The target is the ribosomal processing cysteine protease Prp from Spiroplasma, possibly a single domain of it.

Target sequence: MVQAKVTFREQTIQLIEITGHAEAGEFGNDLVCAGITAIVSGALNGLDLLHHSKVKLTVLENQIIIKVIKQDSDLQKLLQFLLIQLQTINVQYPKNFAIEEVL

The binder is an antibody Fv, starting from: VH: QVQLQESGPGLVKPSQTLSLTCSFSGFSSSADLYYIGWIRQPSGKGLEWLAHISNLGRESYNPSLKSRLTISKDTSKNQVSLKITSVTAADTAVYFCARSRSPRSYILDWGQGTLVTVSS VL: DIQMTQSTSSLSASVGDRVTITCRASQDIDLSLSWYQQKPGKAVKLLIYYADRLRSGVPSRFSGSGSGTDYTLTISSLQQEDFATYFCLQSDSLPLTFGQGTKLEIK

In silico complex, binder last:
């Protein structure tokens, strides 16, 4: 199961943590993992290219961490867009992907 | 299998430009973010990070050497090159190519290293 | 720049010993600490990343711990193949900076 935890401070995104692997063997699990991988890979490339100095990106073997170092309104729009894309998958596949929002 | 292979001149004269090339394979050009960079180690001394460049061309340099360093990539050849201008004996070191998954990240893979000696 | 200090430049131990190597950062590095093994004639190997995460394929006798400015690599039962130089790296900010290294010698 893949999980995302999104931490807010003062109504802005401060931290996004994406953890786990979709397990192989069930129809639909490979599609969910592929969809999340495509969204997150594109987000990491975009955040690195557009906001290199304002966001810290950490890629671990089974976890991705996106941490805001300096708030910026354009950065927040990109992070909100990422969250909406992840929520779109969560609504369709709640058994395979969970999102926790921490306020 | 990930492979990183350094290629360099072996010997360079003082004041000349040192050119290094890293050829890499085994993680192929996926859409995922990666950085290829350079680390050096003078004989009997510690490691020094020099520069890195992303698959999308974002460059970063060690400020202590920035005026003398140029990193570049040739995506068609899976190669990253480093140039160091105006070399001195202090630039004598083993030079390593290195791969990471983000700009502020641990290093996943290292090349074997190539020795460059700066001498008259 | 963040300075990384490995206070011990060499360390002697016997096979079977528990060995610890420490690394101190000049400021908080938020778990962005990794450990490497360097042997003559071989590529440098990543052992531990993100302070305490074991890289796949690395023996479980290696472990990492710490937070803030103080970090430790532990080898729980030293083996003959663990003869090497060990470096830490901080990756919280650029430039990336390494500890000076600790050469582990087996008695």
């Amino acid at each position: 199961m893949v999980q995302a935890k999104v931490t807010f401070r003062e109504q802005t995104i401060q931290l996004i943590e994406i953890t786990g692997h979709a397990e192989a063997g069930e129809f639909g699990n490979d599609l969910v993992c592929a969809g999340i991988t495509a969204i997150v890979s594109g987000a990491l490339n975009g955040l690195d290219l557009l906001h290199h100095s304002k966001v810290k990106l950490t890629v671990l073997e089974n976890q991705i961490i996106i941490k805001v170092i300096k708030q910026d309104s354009d950065l927040q729009k990109l992070l909100q867009f990422l969250l909406i894309q992840l929520q779109t998958i969560n609504v369709q596949y709640p058994k395979n992907f969970a999102i926790e929002e921490v306020l | 299998q990930v492979q990183l292979q350094e290629s360099g001149p072996g010997l360079v004269k003082p004041s000349q430009t040192l050119s290094l090339t890293c050829s890499f394979s085994g993680f192929s050009s996926s859409a995922d973010l990666y950085y290829i960079g350079w680390i050096r180690q003078p004989s009997g001394k510690g490691l020094e990070w020099l520069a890195h460049i992303s698959n999308l061309g974002r460059e970063s340099y060690n400020p202590s050497l920035k005026s003398r360093l140029t990193i570049s990539k040739d995506t068609s050849k899976n190669q990253v090159s480093l140039k160091i201008t105006s070399v001195t004996a202090a630039d004598t070191a083993v030079y390593f190519c290195a791969r990471s998954r983000s700009p502020r990240s641990y290093i996943l893979d290292w090349g074997q290293g190539t020795l460059v000696t700066v001498s008259s | 720049d963040i300075q990384m200090t490995q206070s011990t430049s060499s360390l002697s131990a016997s096979v079977g010993d528990r060995v610890t190597i420490t690394c101190r950062a000049s400021q908080d590095i938020d778990l962005s600490l990794s450990w490497y093994q360097q042997k003559p004639g071989k590529a440098v190997k990543l052992l531990i990343y993100y302070a305490d995460r074991l890289r796949s394929g690395v023996p479980s006798r290696f472990s990492g711990s710490g937070s803030g400015t103080d970090y430790t690599l532990t080898i729980s039962s030293l083996q003959q193949e663990d003869f090497a130089t060990y470096f830490c790296l901080q990756s919280d900010s650029l430039p990336l900076t390494f500890g000076q290294g600790t050469k582990l010698e087996i008695k």

The site spans a helical face, from T37 to H52, and neighboring strands and a loop, from V55 to K67. Binder residues carry H: or L: for the heavy or light chain, and target residues have no prefix. Numbering is sequential along each chain, rather than following an antibody scheme.

Every structure and binding outcome here comes from computation, not experiment. Each candidate is compared with the parent sequence, meaning the best design so far.

## Candidate 1: H:Y35P and L:D92E

Binding is examined for H:Y35P with L:D92E, and the predicted result is a large loss. H:Y35 packs against D48 and hydrogen-bonds to it. Proline does neither, and the backbone bonds from H:A31 and H:L33 to N45 also disappear. Since L:E92 keeps the salt bridge to K56, the proline is the likelier cause.

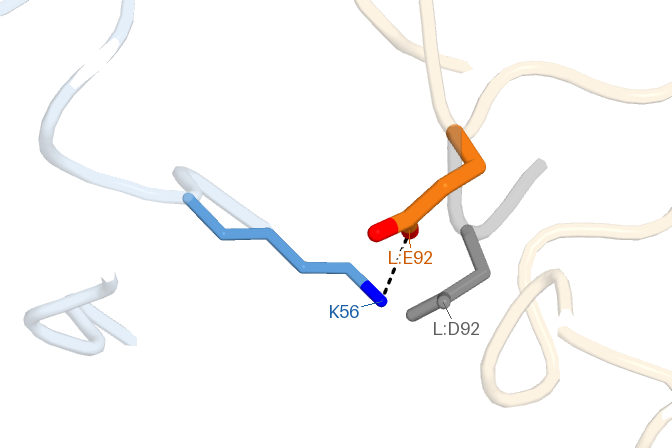
L:D92E beside K56, with the old side chain gray, the new one orange and target residues blue. Dashes in these pictures mark polar contacts in a single prediction; a bond that most other predictions lack is treated as absent in the text.

## Candidate 2: L:D30E and L:L54D

With L:D30E and L:L54D in place, the model matches the parent sequence. The longer acid in CDR-L1 still pairs with K67, while either residue at L:54 only grazes E61. The contacts hardly change.

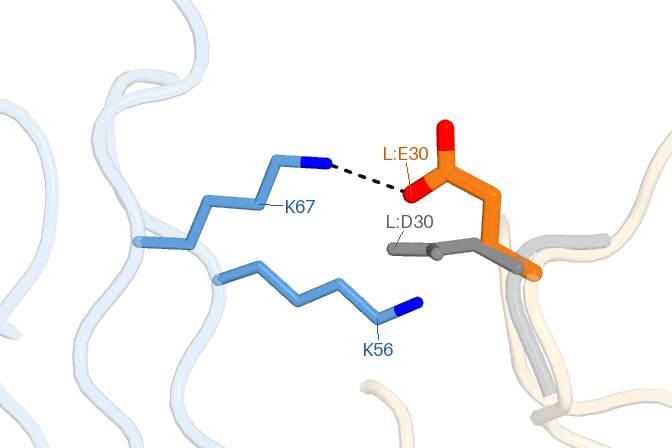
L:D30E with K56 and K67.

## Candidate 3: L:S32N

As for L:S32N, it is predicted to bind much like the parent sequence. Asparagine inherits serine's hydrogen bond to K56. That lysine gains bonds to the backbones of H:R104 and L:S91 but loses its salt bridge with L:D92, apparently an even trade.

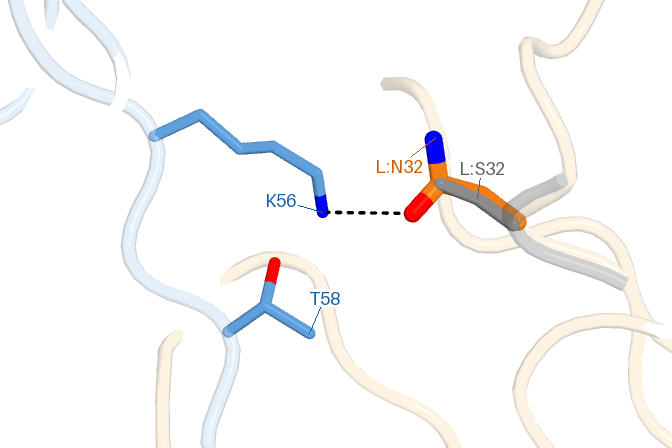
L:S32N with K56 and T58.

## Candidate 4: H:S102A and L:S32D

For H:S102A with L:S32D, the computed result is a gain. In CDR-H3, alanine gives up serine's hydrogen bond to the L57 backbone but still rests against that residue. In CDR-L1, aspartate turns a hydrogen bond with K56 into a salt bridge. H:N55 also replaces H:L33 as a bonding partner of N45. Neither swap can take sole credit, and both enter the parent sequence.

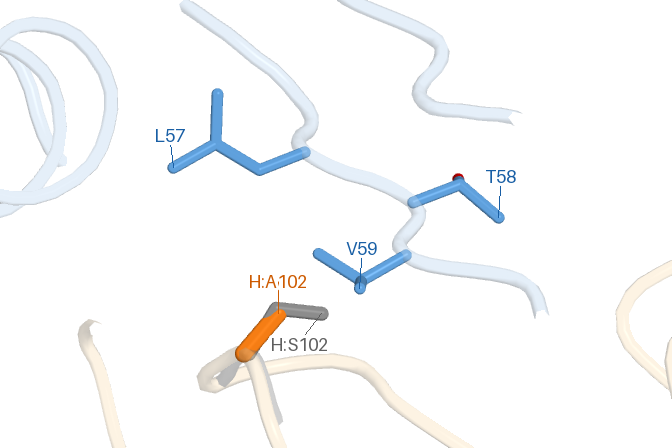
H:S102A with L57, T58 and V59.

## Candidate 5: H:L33N and L:R55Y

Carrying H:L33N and L:R55Y, the binder is expected to match the parent sequence. H:L33 lies against L44 and D48, whereas asparagine keeps L44 and hydrogen-bonds to S41. L:Y55 packs on E61, which arginine only brushes. H:R58 gains a salt bridge to D48, but H:A31 and H:D32 lose hydrogen bonds, so the changes may cancel.

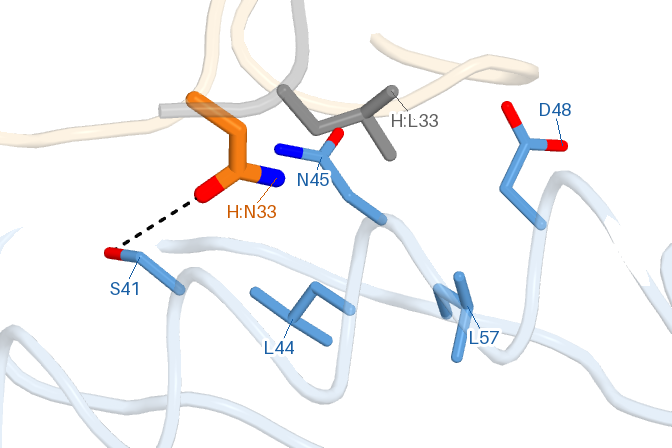
H:L33N with S41, L44, N45, D48 and L57.

## Candidate 6: L:D32M

L:D32M is predicted to bind about as tightly as the parent sequence. Methionine forfeits the salt bridge and makes only glancing contact with K56 and T58. L:D30 now pairs with K56, suggesting that a neighboring acid can cover for the missing one.

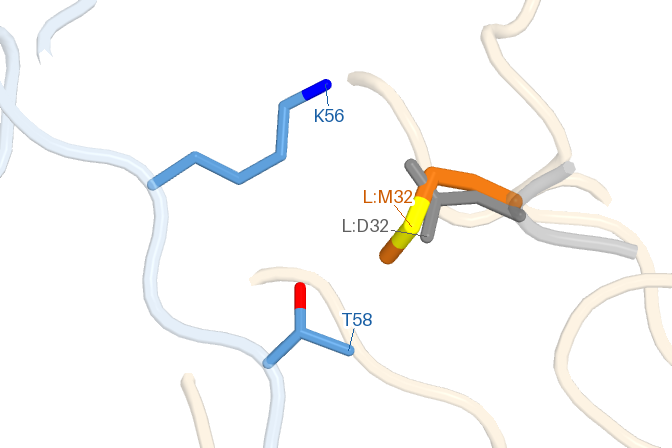
L:D32M with K56 and T58.

## Candidate 7: H:D32E and H:P103E

Predicted binding improves with H:D32E and H:P103E. H:D32 hydrogen-bonds to S41, while glutamate scarcely reaches the target. H:P103 packs against D48 and H52, while its replacement puts negative charge near D48. These changes look unfavorable and do not explain the gain, although H:R58 does acquire a salt bridge to D48 and contact with L49. Both swaps join the parent sequence.

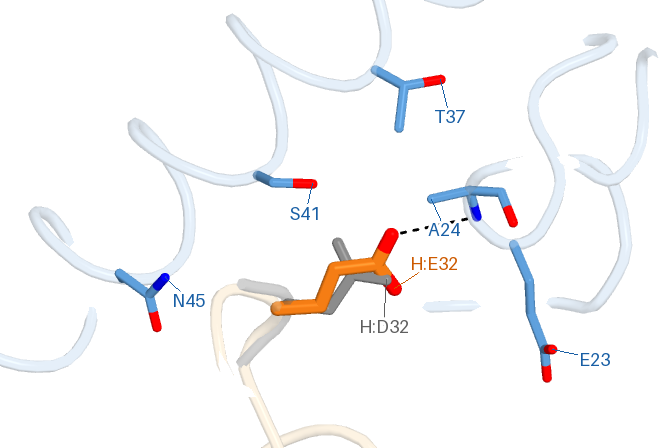
H:D32E with E23, A24, T37, S41 and N45.

## Candidate 8: H:L33I and H:R104I

With H:L33I and H:R104I, the model falls far below the parent sequence. H:I33 keeps leucine's contact with D48 but loses L44. H:R104 hydrogen-bonds to the backbones of H52 and V55, which an isoleucine side chain cannot do; H:I104 merely leans on K56. Either loss could matter.

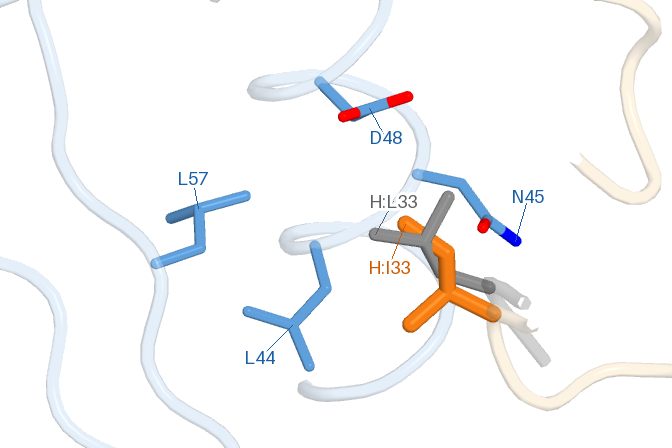
H:L33I with L44, N45, D48 and L57.

## Candidate 9: H:E59I

H:E59I leaves predicted binding about the same. Neither side chain at this CDR-H2 position has a lasting contact with the target. The bond from H:N55 to N45 disappears and H:E103 meets H52, with little net effect.

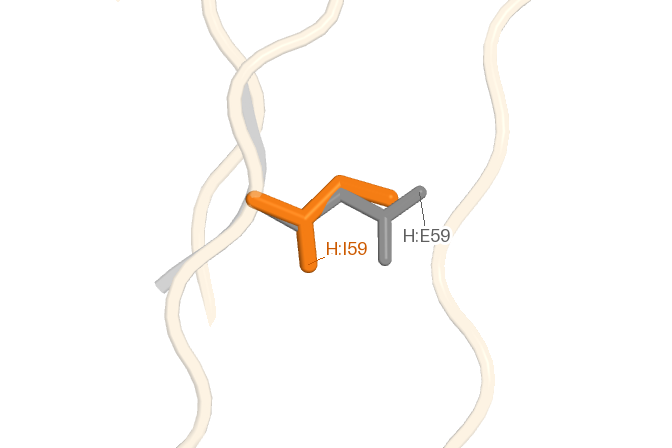
H:E59I, with no target residue near enough to draw.

## Candidate 10: H:L56F and L:D32R

For H:L56F with L:D32R, the computed result is a loss. Phenylalanine sits against N45 as leucine does. Arginine hydrogen-bonds to T58, but replaces the salt bridge to K56 with a like charge. Since neutral methionine is tolerated here, repulsion is a more plausible cause than the missing bridge, though H:F56 may contribute.

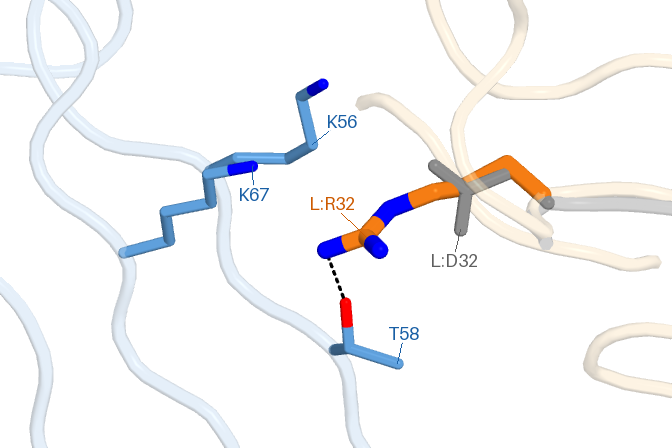
L:D32R with K56, T58 and K67.

## Candidate 11: H:R58Y and L:D30Q

With H:R58Y and L:D30Q, the binder is expected to underperform the parent sequence. H:R58 engages D48, L49 and H52, but tyrosine retains only H52. Glutamine reduces the K67 salt bridge to a hydrogen bond. Two charge pairs vanish together, so their costs cannot be separated.

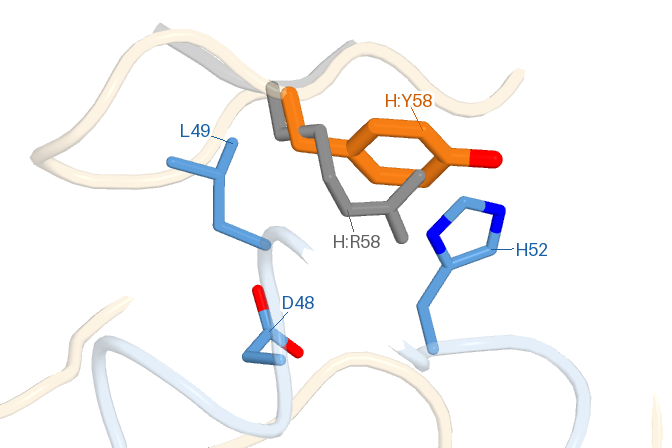
H:R58Y with D48, L49 and H52.

## Candidate 12: H:E32G and H:L33I

The pair H:E32G and H:L33I is predicted to bind far more loosely. Glycine removes only marginal contacts, and isoleucine this time keeps both L44 and D48. H:A102 leaves L57 and H:N55 loses N45, while H:R101 gains a salt bridge to E23. The contacts explain little. Flexible glycine beside a β-branched residue may unsettle CDR-H1.

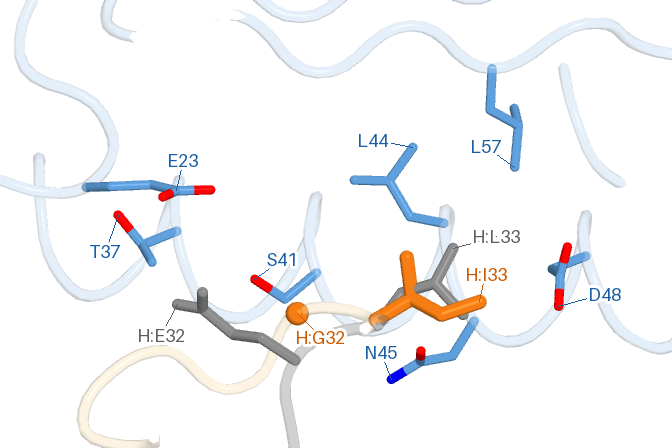
H:L33I and H:E32G with the surrounding target residues, including S41, L44, N45 and D48.

## Candidate 13: L:Y50P

The computed result for L:Y50P is a gain. The CDR-L2 tyrosine packs against T58, L60 and I65, whereas proline has no stable target contact. L:Y49 shifts from E61 to T58, and the H:R104 backbone bonds to K56. Removing the ring may let its neighbors settle better. This swap enters the parent sequence.

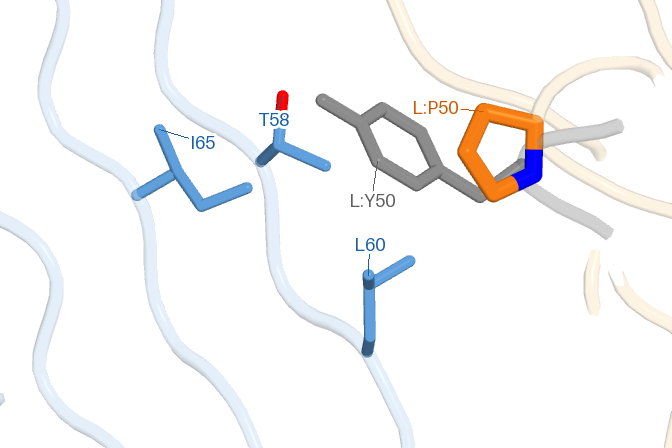
L:Y50P with T58, L60 and I65.

## Candidate 14: H:L33V and L:Y49F

With H:L33V and L:Y49F, the model binds far less well than the parent sequence. At framework position L:49, phenylalanine preserves tyrosine's packing on T58 and L60. The shorter H:V33 loses L44 and D48, making a backbone bond to N45 instead. Suspicion falls on valine, another β-branched residue, though it is not tested alone.

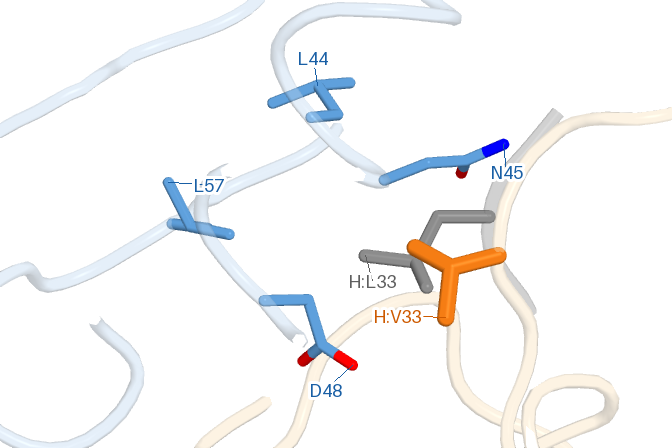
H:L33V with L44, N45, D48 and L57.

## Candidate 15: L:Y49K and L:S91R

Together, L:Y49K and L:S91R are predicted to weaken binding greatly. Lysine keeps L60 and pairs with E61 but gives up T58. In CDR-L3, arginine hydrogen-bonds to T58 and the L57 backbone, yet K56 loses its bonds to the L:S91 and H:R104 backbones. A bulky cation against K56 may outweigh the new contacts.

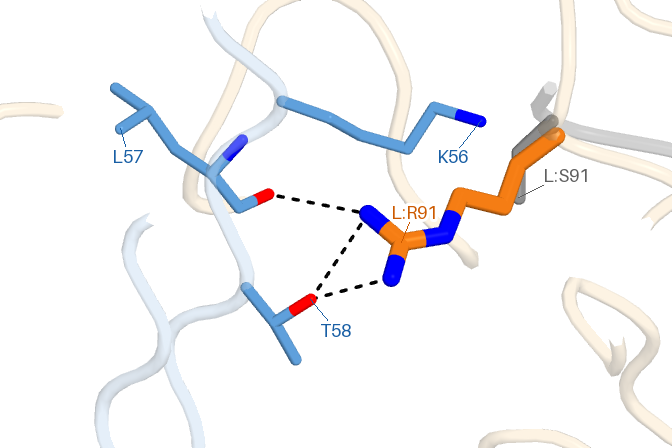
L:S91R with K56, L57 and T58.

## What the target asks of a binder

The best design overall is candidate 13, which carries H:D32E, H:S102A, H:P103E, L:S32D and L:Y50P. It is predicted to bind far better than the start, with a confidently modelled interface.

Final sequence: VH: QVQLQESGPGLVKPSQTLSLTCSFSGFSSSAELYYIGWIRQPSGKGLEWLAHISNLGRESYNPSLKSRLTISKDTSKNQVSLKITSVTAADTAVYFCARSRAERSYILDWGQGTLVTVSS VL: DIQMTQSTSSLSASVGDRVTITCRASQDIDLDLSWYQQKPGKAVKLLIYPADRLRSGVPSRFSGSGSGTDYTLTISSLQQEDFATYFCLQSDSLPLTFGQGTKLEIK

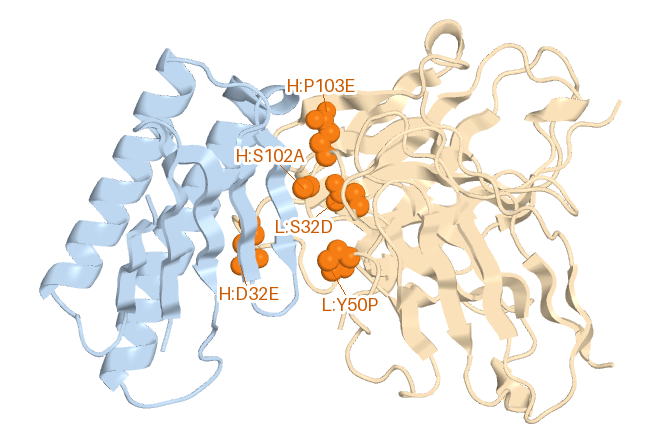
The final complex, with the target pale blue, the binder pale orange and changed side chains as orange spheres.

On the helix, the predictions favor leucine at H:33 against L44 and D48, tyrosine at H:35 bonding to D48, and arginine at H:58 spanning D48, L49 and H52. Along the strand, they favor arginine at H:104 for backbone hydrogen bonds, a small residue at H:102 against L57, and tyrosine at L:49 over T58 and L60. Proline is preferred to tyrosine at L:50. Acids at L:30 and L:32 complement K67 and K56, although L:32 also accepts neutral residues.

The models argue against proline at H:35, β-branched residues at H:33, and added positive charge near K56. These cautions come from paired swaps, so each remains an inference.